Substitutions in a minibinder against the pEK499-p136 HEPN domain-containing protein

Bacterial target, possibly a single domain of the protein: MMYEDVIRDFAIRTKRNLAIIEQLHKNGMEAYETTQLVNSCLGLLVFPQQRFIKRIPETPIEQLIQEGWPVPQVTGQFPQVANLNELIRYLRNAIAHFNIQFIGDSENQIRLLRVWNTRGGTKTWEAELSVADLKKISERFS

Starting binder: MTPLEKYYVQVIKDLKEVKAMLEKYQKENGLEDDEEVNLFLAYLKNRAKKDEKDLKEIIARNS

Predicted structure:
Amino acid sequence: MMYEDVIRDFAIRTKRNLAIIEQLHKNGMEAYETTQLVNSCLGLLVFPQQRFIKRIPETPIEQLIQEGWPVPQVTGQFPQVANLNELIRYLRNAIAHFNIQFIGDSENQIRLLRVWNTRGGTKTWEAELSVADLKKISERFS
Amino acid sequence: MTPLEKYYVQVIKDLKEVKAMLEKYQKENGLEDDEEVNLFLAYLKNRAKKDEKDLKEIIARNS
């Protein structure tokens, strides 16, 4: 069994389940669809280890912006990620440990995610991104 | 069982099956210290726990 087989199987099951919850959303289950969308996109971000990429490109952040990539807003006194490799690695670590806070708007709809990394219980990085931005990042990686 | 409950049961089952496949891959290849594999296992574990908690809440609300 190859590592790529596990990743492909995960992606197939995840995308299938997203299609199911999307249909349930049309029947009035919006809160659960958004949570499932976010958690599934997080999984697809962590494990879209393409057959060629153990090493994510180091495309500079300025070039990502030109190409229309969403870039998370770093919060606090932390530096912005320098490139795509750092962006994905930092997101992966936050996602895998579920260092994630869902932030609702005035209508209690989930609009933003706050994600962070820690070392020894101390934050080393913190950022915010919209649910829409997460979806765009996930789609570009799948 | 409601459609939402069936969805959560299926998601949890899928996560556990992928986790078992990944654990087998890890063992067969001696990758117990591999950072990427361990990160993937951590995600699968934590996601399954969260979905199990949500399923319990959904069942309690519907009973």

Every structure and binding effect described here is a computational prediction, not a measurement.

Trial 1. What happens when the binder's second helix takes A to L at position 42 and R to K at position 61?

Prediction: Binding is improved, and this variant becomes the parent, the best design so far and the basis for further substitutions. A42 only grazes target A96, whereas leucine packs against both A96 and H97. K61 loses the arginine's hydrogen bond to target Y32, so the added packing is the likelier source of the gain.

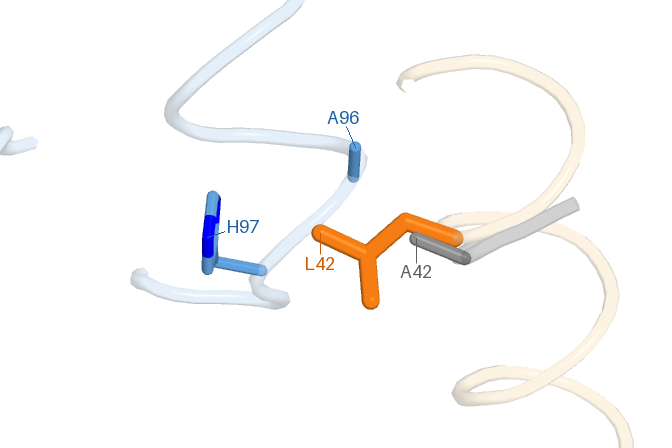
A to L at position 42 beside target A96 and H97, with the old side chain gray, the new one orange and target residues blue. In every panel, a dashed line is a polar contact in that particular model; some don't hold up in repeat predictions, and the text doesn't count them.

Trial 2. How does the parent respond to D to E at position 14 and E to L at 28 in the first helix, with R to P at 47 in the second?

Prediction: The calculation strongly disfavors the set and finds no reliable pose. In the parent, D14 pairs with target R13 and hydrogen bonds to N17, while R47 hydrogen bonds to target Q36 and S40. E28 is peripheral. Proline cannot make those bonds and tends to break helices, making it a plausible but unproven culprit.

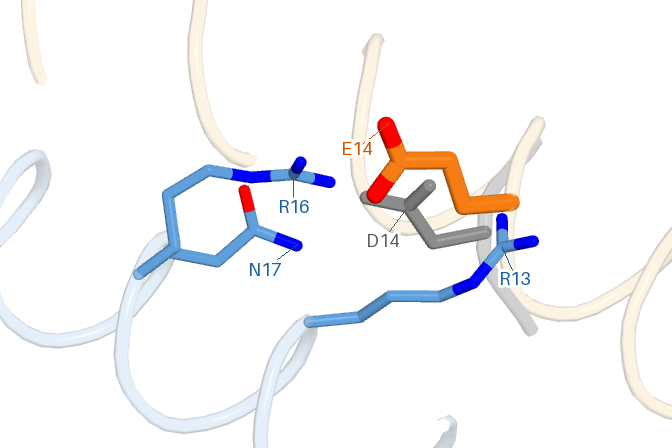
D to E at position 14, overlaid on the parent's pose, with target R13, R16 and N17.

Trial 3. What follows from L to H at position 15, E to P at 28 and L to E at 42?

Prediction: These substitutions are expected to weaken binding. Position 15, in the first helix, skims target F10 either way, and P28 loses a faint contact with target M1. E42 keeps target H97 but leaves A96, whose methyl group probably suits a charged neighbor poorly. Proline may also disturb the first helix.

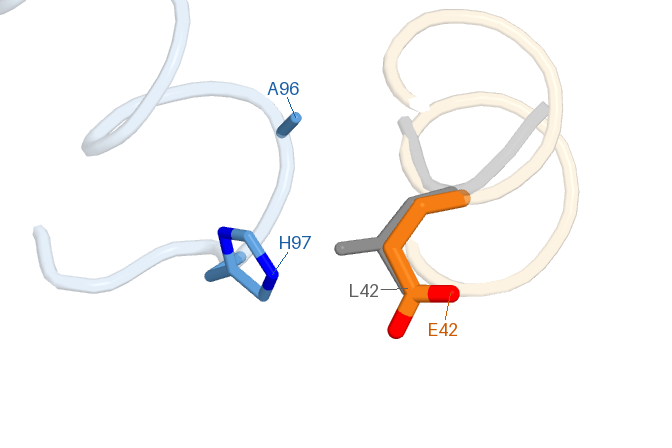
L to E at position 42, near target A96 and H97.

Trial 4. Consider Y to E at position 7 in the first helix, with Y to F at 43 and L to A at 44 in the second. What is the effect?

Prediction: Together they are computed to be highly unfavorable. E7 lacks the tyrosine's hydrogen bond to target Q36. F43 stays among hydrophobic residues but has no hydroxyl for the backbone of target N39, and A44 no longer reaches target F10. Any of these losses could contribute.

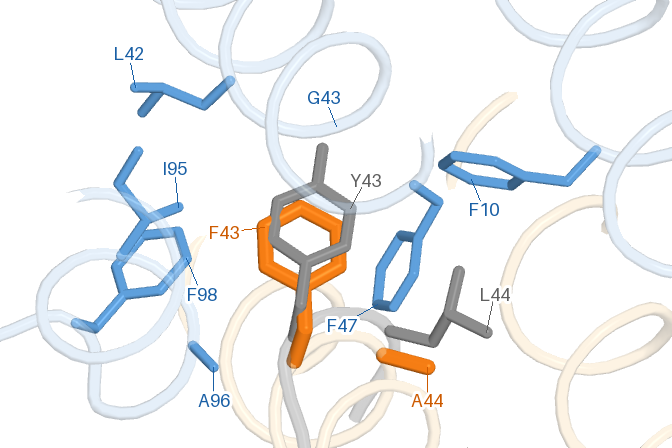
Y to F at position 43 and L to A at 44, with target residues including F10, F47 and F98.

Trial 5. How do Y to F at position 25 in the first helix and D to N at 51 in the second fare?

Prediction: Binding is reduced. F25 packs on target M1, M2 and Y3 as the tyrosine does, and N51 retains the hydrogen bond to target Q36. The contacts do not explain the decline.

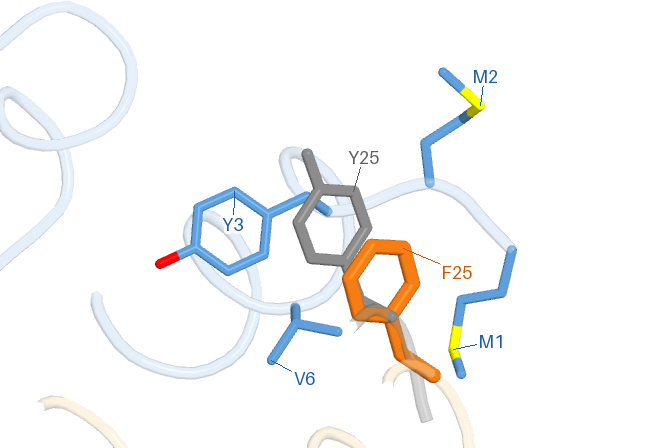
Y to F at position 25, beside target M1, M2, Y3 and V6.

Trial 6. What about D to W at position 14 and L to Q at 22, both in the first helix, plus L to V at 42?

Prediction: The calculation heavily disfavors this variant. W14 finds target D9, F10 and T14 but gives up the salt bridge to R13 and the hydrogen bond to N17. The binder's E17 also loses its bridge to target R13. Q22 leaves target V6, while V42 keeps the leucine's partners. New packing apparently cannot replace the charge pairing, though the loss at position 22 may matter too.

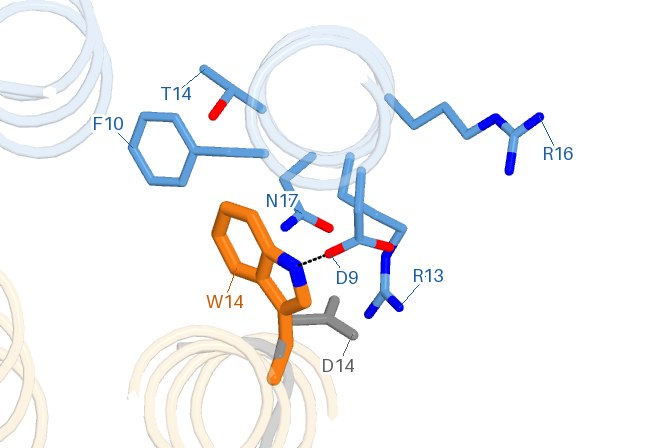
D to W at position 14, with target residues including D9, R13 and N17.

Trial 7. What is the result of K to L at position 24 in the first helix and R to L at 47?

Prediction: The pair is computed to be deleterious. Position 24 still rests on target M1. L47 preserves packing against target N39 and F98 but cannot hydrogen bond to Q36 or S40, which suggests that the arginine's polar tip matters.

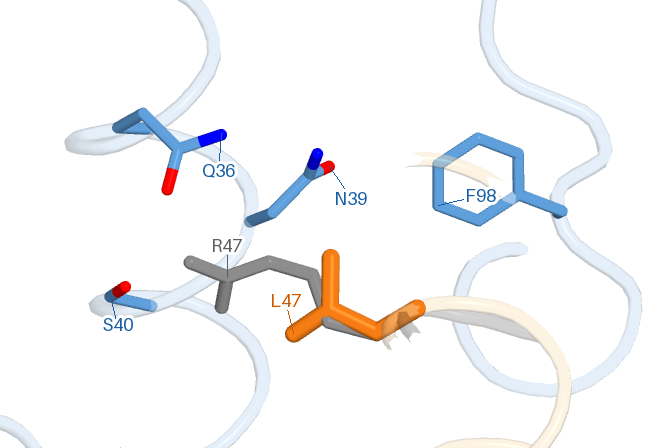
R to L at position 47, among target Q36, N39, S40 and F98.

Trial 8. What do D to S at position 51 and K to A at 61 do to the second helix's contacts and to binding?

Prediction: Binding is weakened. Serine is shorter than aspartate and loses the hydrogen bond to target Q36, while A61 drops an already marginal contact with target Y32. The lost bond seems the more probable cause.

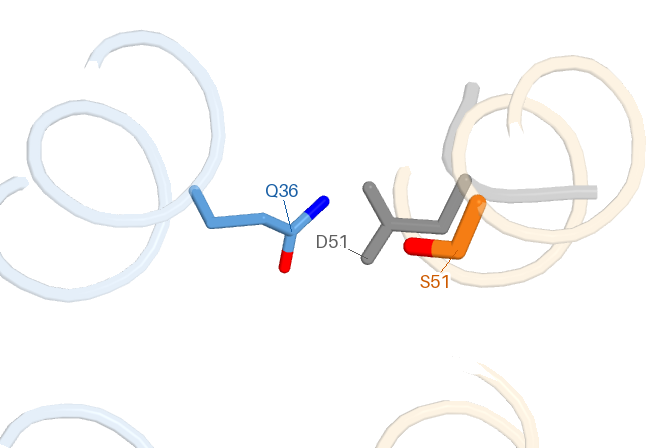
D to S at position 51, next to target Q36.

Trial 9. In the second helix, what comes of F to V at position 40 and Y to D at 43?

Prediction: The calculation disfavors the pair. V40 keeps target F47 but loses Y3 and F10. D43 touches target V46 and A96, abandoning the tyrosine's packing on F10, G43, I95 and F98 and its bond to the N39 backbone. A short, charged side chain is probably ill suited to this hydrophobic pocket.

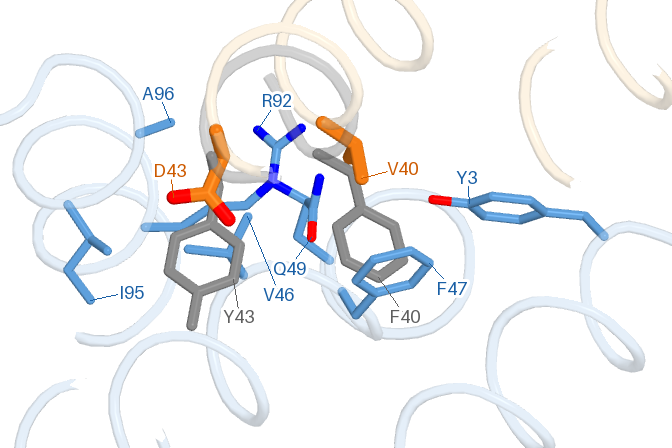
Y to D at position 43 and F to V at 40, with target residues including Y3, V46, F47 and A96.

Trial 10. How does binding respond to L to M at position 15 and L to F at 44?

Prediction: The effect is neutral, so the parent stays. M15 packs more fully on target F10, and F44 adds target F47 to its contact with F10. The binder's L22 meanwhile loses target Y3. This aromatic patch seems to accommodate larger hydrophobic residues without a net reward.

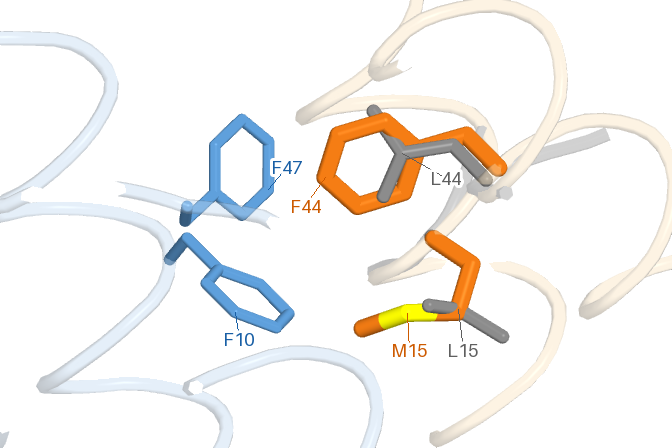
L to F at position 44 and L to M at 15, with target F10 and F47.

Trial 11. What if the first helix carries Q to S at position 10, V to I at 18 and M to K at 21?

Prediction: Binding is essentially unchanged, and the parent is retained. Position 10 remains marginal, and I18 extends from target F10 to D9 and R13. K21 forms a salt bridge with target D9, but loses V6 and sits near the positive R13. These effects may cancel.

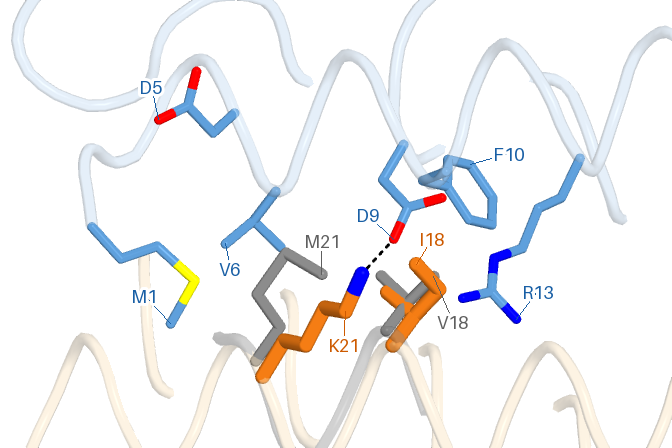
M to K at position 21 and V to I at 18, with target residues including V6, D9, F10 and R13.

Trial 12. What is the effect of two charge reversals, E to R at position 17 in the first helix and E to K at 36 in the second?

Prediction: They are computed to be neutral and are not carried forward. R17 still packs on target R13, though with like charges replacing a salt bridge. K36 trades a bridge to target R92 for hydrogen bonds to the backbone of I53 and K54. Either the original bridges contribute little or the new bonds compensate.

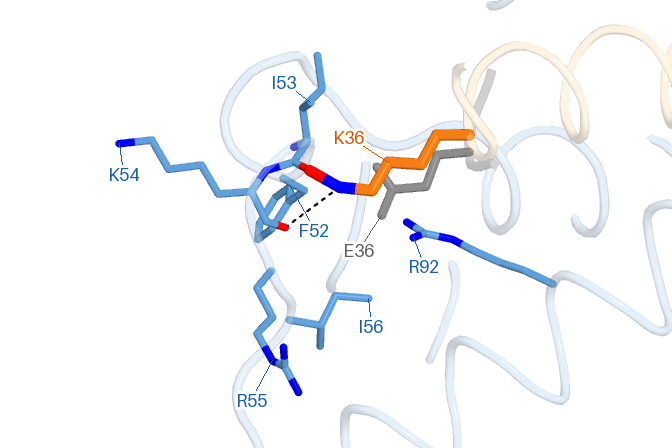
E to K at position 36, with target residues including I53, K54 and R92.

Trial 13. What results from P to I at position 3, near the binder's N terminus, with L to Y at 42 and Y to V at 43?

Prediction: Binding is greatly reduced. Position 3 still meets target L24, but Y42 makes no lasting contact, and V43 touches only target L42. The binder's L39, N46 and K50 also lose contacts with target A96 or F98. Removing the ring at position 43 may loosen this whole stretch of helix.

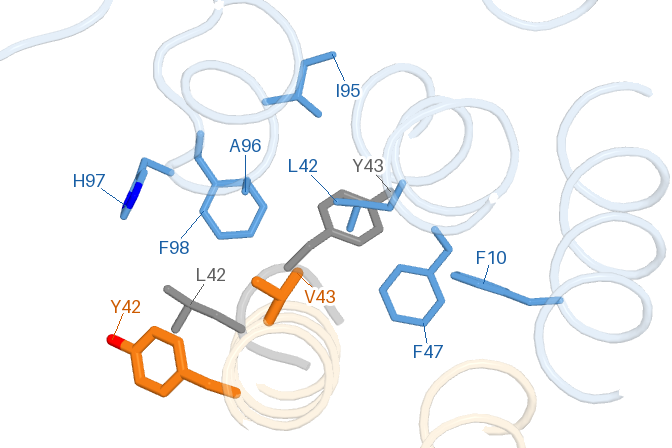
Y to V at position 43 and L to Y at 42, with target residues including L42, A96, H97 and F98.

Trial 14. How does the design fare with L to A at position 4 in the first helix, F to Q at 40 and L to T at 42?

Prediction: The calculation favors this variant, which becomes the parent. Q40 gives up target F10 but still packs on Y3 and F47, adding hydrogen bonds to Y3 and the V46 backbone. T42 retains target H97. A4 loses target M29, while the binder's nearby Y8 gains a bond to the target A31 backbone. Glutamine plausibly satisfies polar groups that phenylalanine cannot, although no substitution is tested alone.

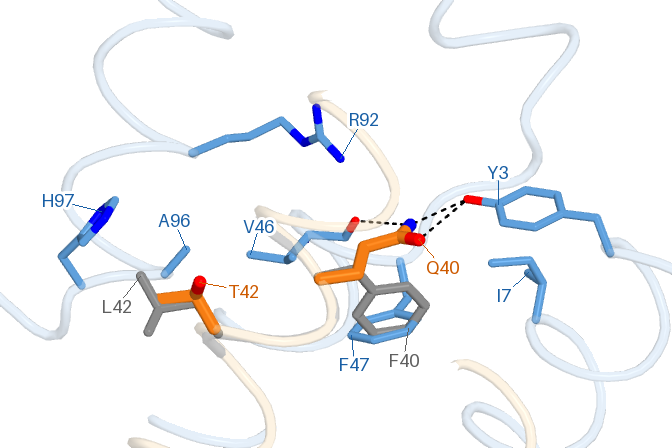
F to Q at position 40 and L to T at 42, with target residues including Y3, V46, F47 and H97.

Trial 15. What do Q to Y at position 10 and L to V at 44 bring?

Prediction: A large loss of binding is expected. Y10 gains a hydrogen bond to target R16 and packs on N17 and I20, yet V44 loses target F10, keeping only F47. As with alanine in trial 4, a shorter residue at position 44 may leave F10 poorly covered.

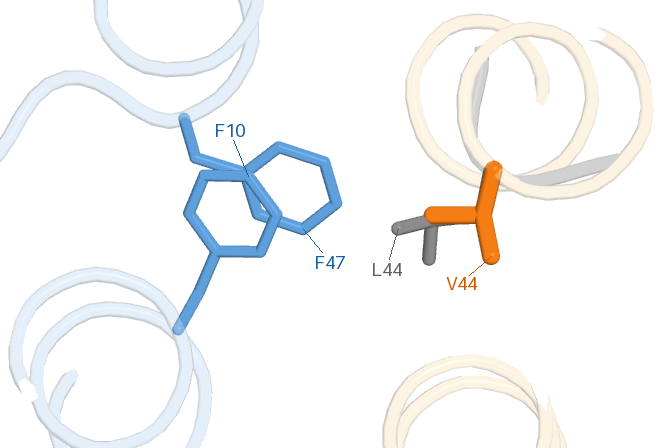
L to V at position 44, beside target F10 and F47.

Trial 16. What happens with E to D at position 36 and R to K at 47?

Prediction: The combination is computed to be unfavorable. D36 maintains the salt bridge to target R92. K47 packs on target N39 and F98 but, like leucine earlier, misses the hydrogen bond to Q36. Positive charge alone appears insufficient here, though the binder's L22 and Q40 also lose some packing.

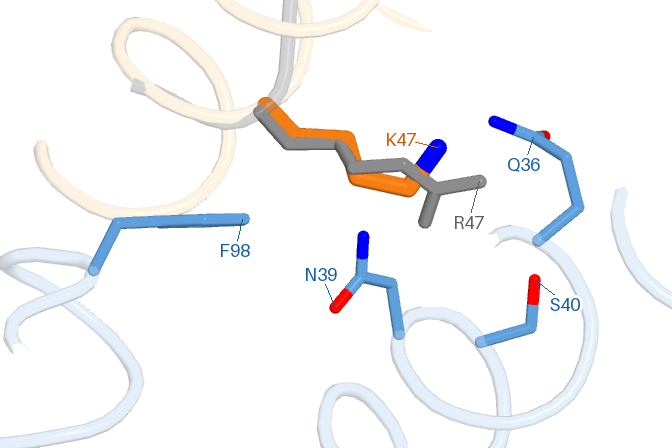
R to K at position 47, with target Q36, N39, S40 and F98.

Trial 17. How does the first helix take D to Y at position 14, E to I at 17 and M to I at 21?

Prediction: The set is severely deleterious in the calculation, and no dependable pose emerges. The parent's D14 bridges to target R13 and R16, its E17 bridges to R13, and its M21 packs on target M1, V6 and D9. Removing both acids probably leaves those arginines without partners.

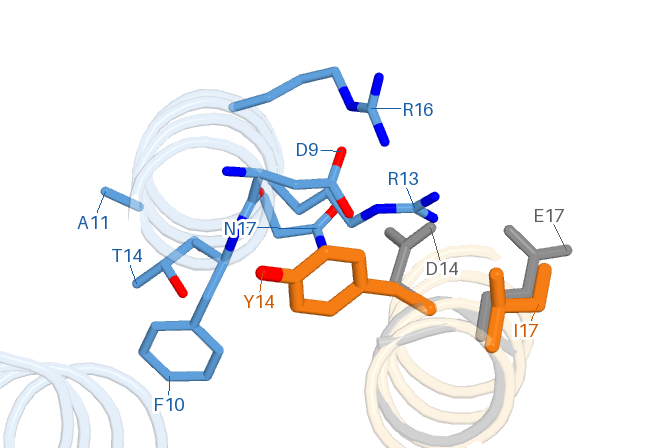
D to Y at position 14 and E to I at 17, overlaid on the parent's pose, with target residues including R13, R16 and N17.

Trial 18. What is the outcome of E to F at position 28, L to D at 39 and Q to L at 40?

Prediction: Binding is sharply weakened, with the binder's placement left uncertain. In the parent, E28 hardly contacts the target, but L39 in the second helix lies against target R92, N93 and A96. Aspartate would put a charge into that packing, and L40 cannot make the glutamine's hydrogen bonds. Either might be responsible.

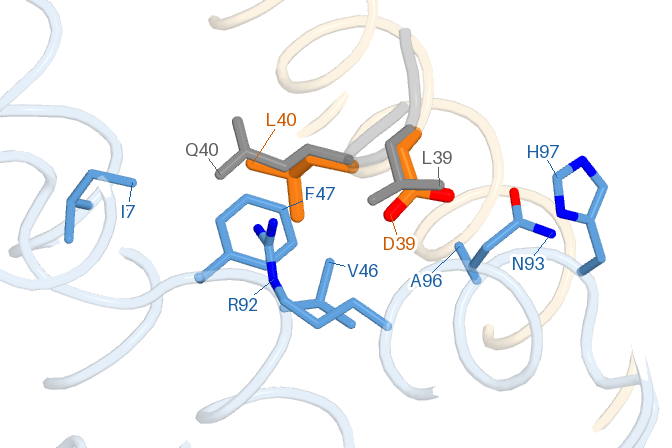
Q to L at position 40 and L to D at 39, overlaid on the parent's pose, with target residues including V46, R92 and A96.

Trial 19. What comes of V to Y at position 18 and T to S at 42?

Prediction: The pair is disfavored by the calculation. Y18 keeps target F10 and adds hydrogen bonds to D9 and R13, but the binder's D14 loses its bridge to target R16 and its M21 loses target D9. S42 shifts from target H97 to A96. The bulky ring may win contacts at its neighbors' expense.

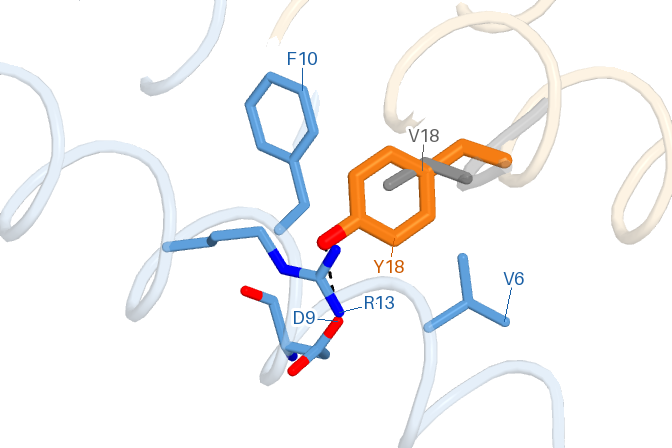
V to Y at position 18, among target V6, D9, F10 and R13.

The best design overall comes from trial 14, and its predicted binding is greatly improved over the start, with a confidently modelled interface. It carries L to A at position 4, F to Q at 40, A to T at 42 (by way of L) and R to K at 61.

Final binder: MTPAEKYYVQVIKDLKEVKAMLEKYQKENGLEDDEEVNLQLTYLKNRAKKDEKDLKEIIAKNS

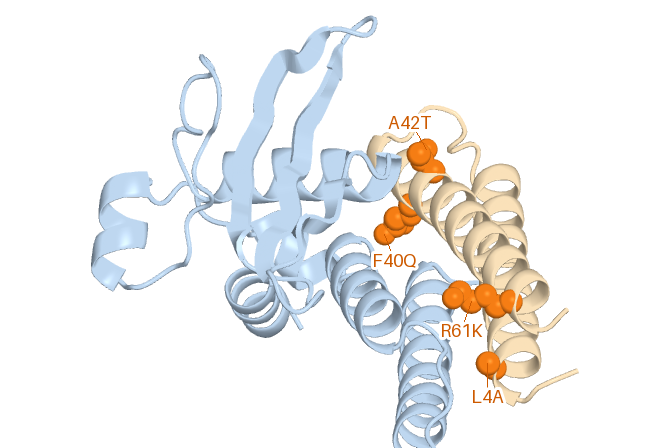
The final complex, with the target pale blue, the binder pale orange and side chains that differ from the start as orange spheres.

Because the substitutions come in groups, preferences at single positions are inferences. The predictions favor a hydrophobic center, with binder Y43 among target F10, F47, I95 and F98, leucine or phenylalanine at 44 covering F10, and L39 against A96. Beside it they favor glutamine at 40, bonding to target Y3 and the V46 backbone, and leucine or threonine at 42 near H97.

Around this center, the predictions favor binder D14 facing target R13, R16 and N17, and binder Y7, Y8, R47 and D51 hydrogen bonding to target Q36. Binder L22 and Y25 cover the target's N-terminal end. Positions 17, 21 and 36 appear more tolerant of charge changes.

The predictions argue against shrinking positions 43 or 44, replacing D14 or R47, putting acids at 39, 42 or 43, and introducing proline into the helices. Added contacts are a poor guide when they come at the cost of the existing packing and polar pairs.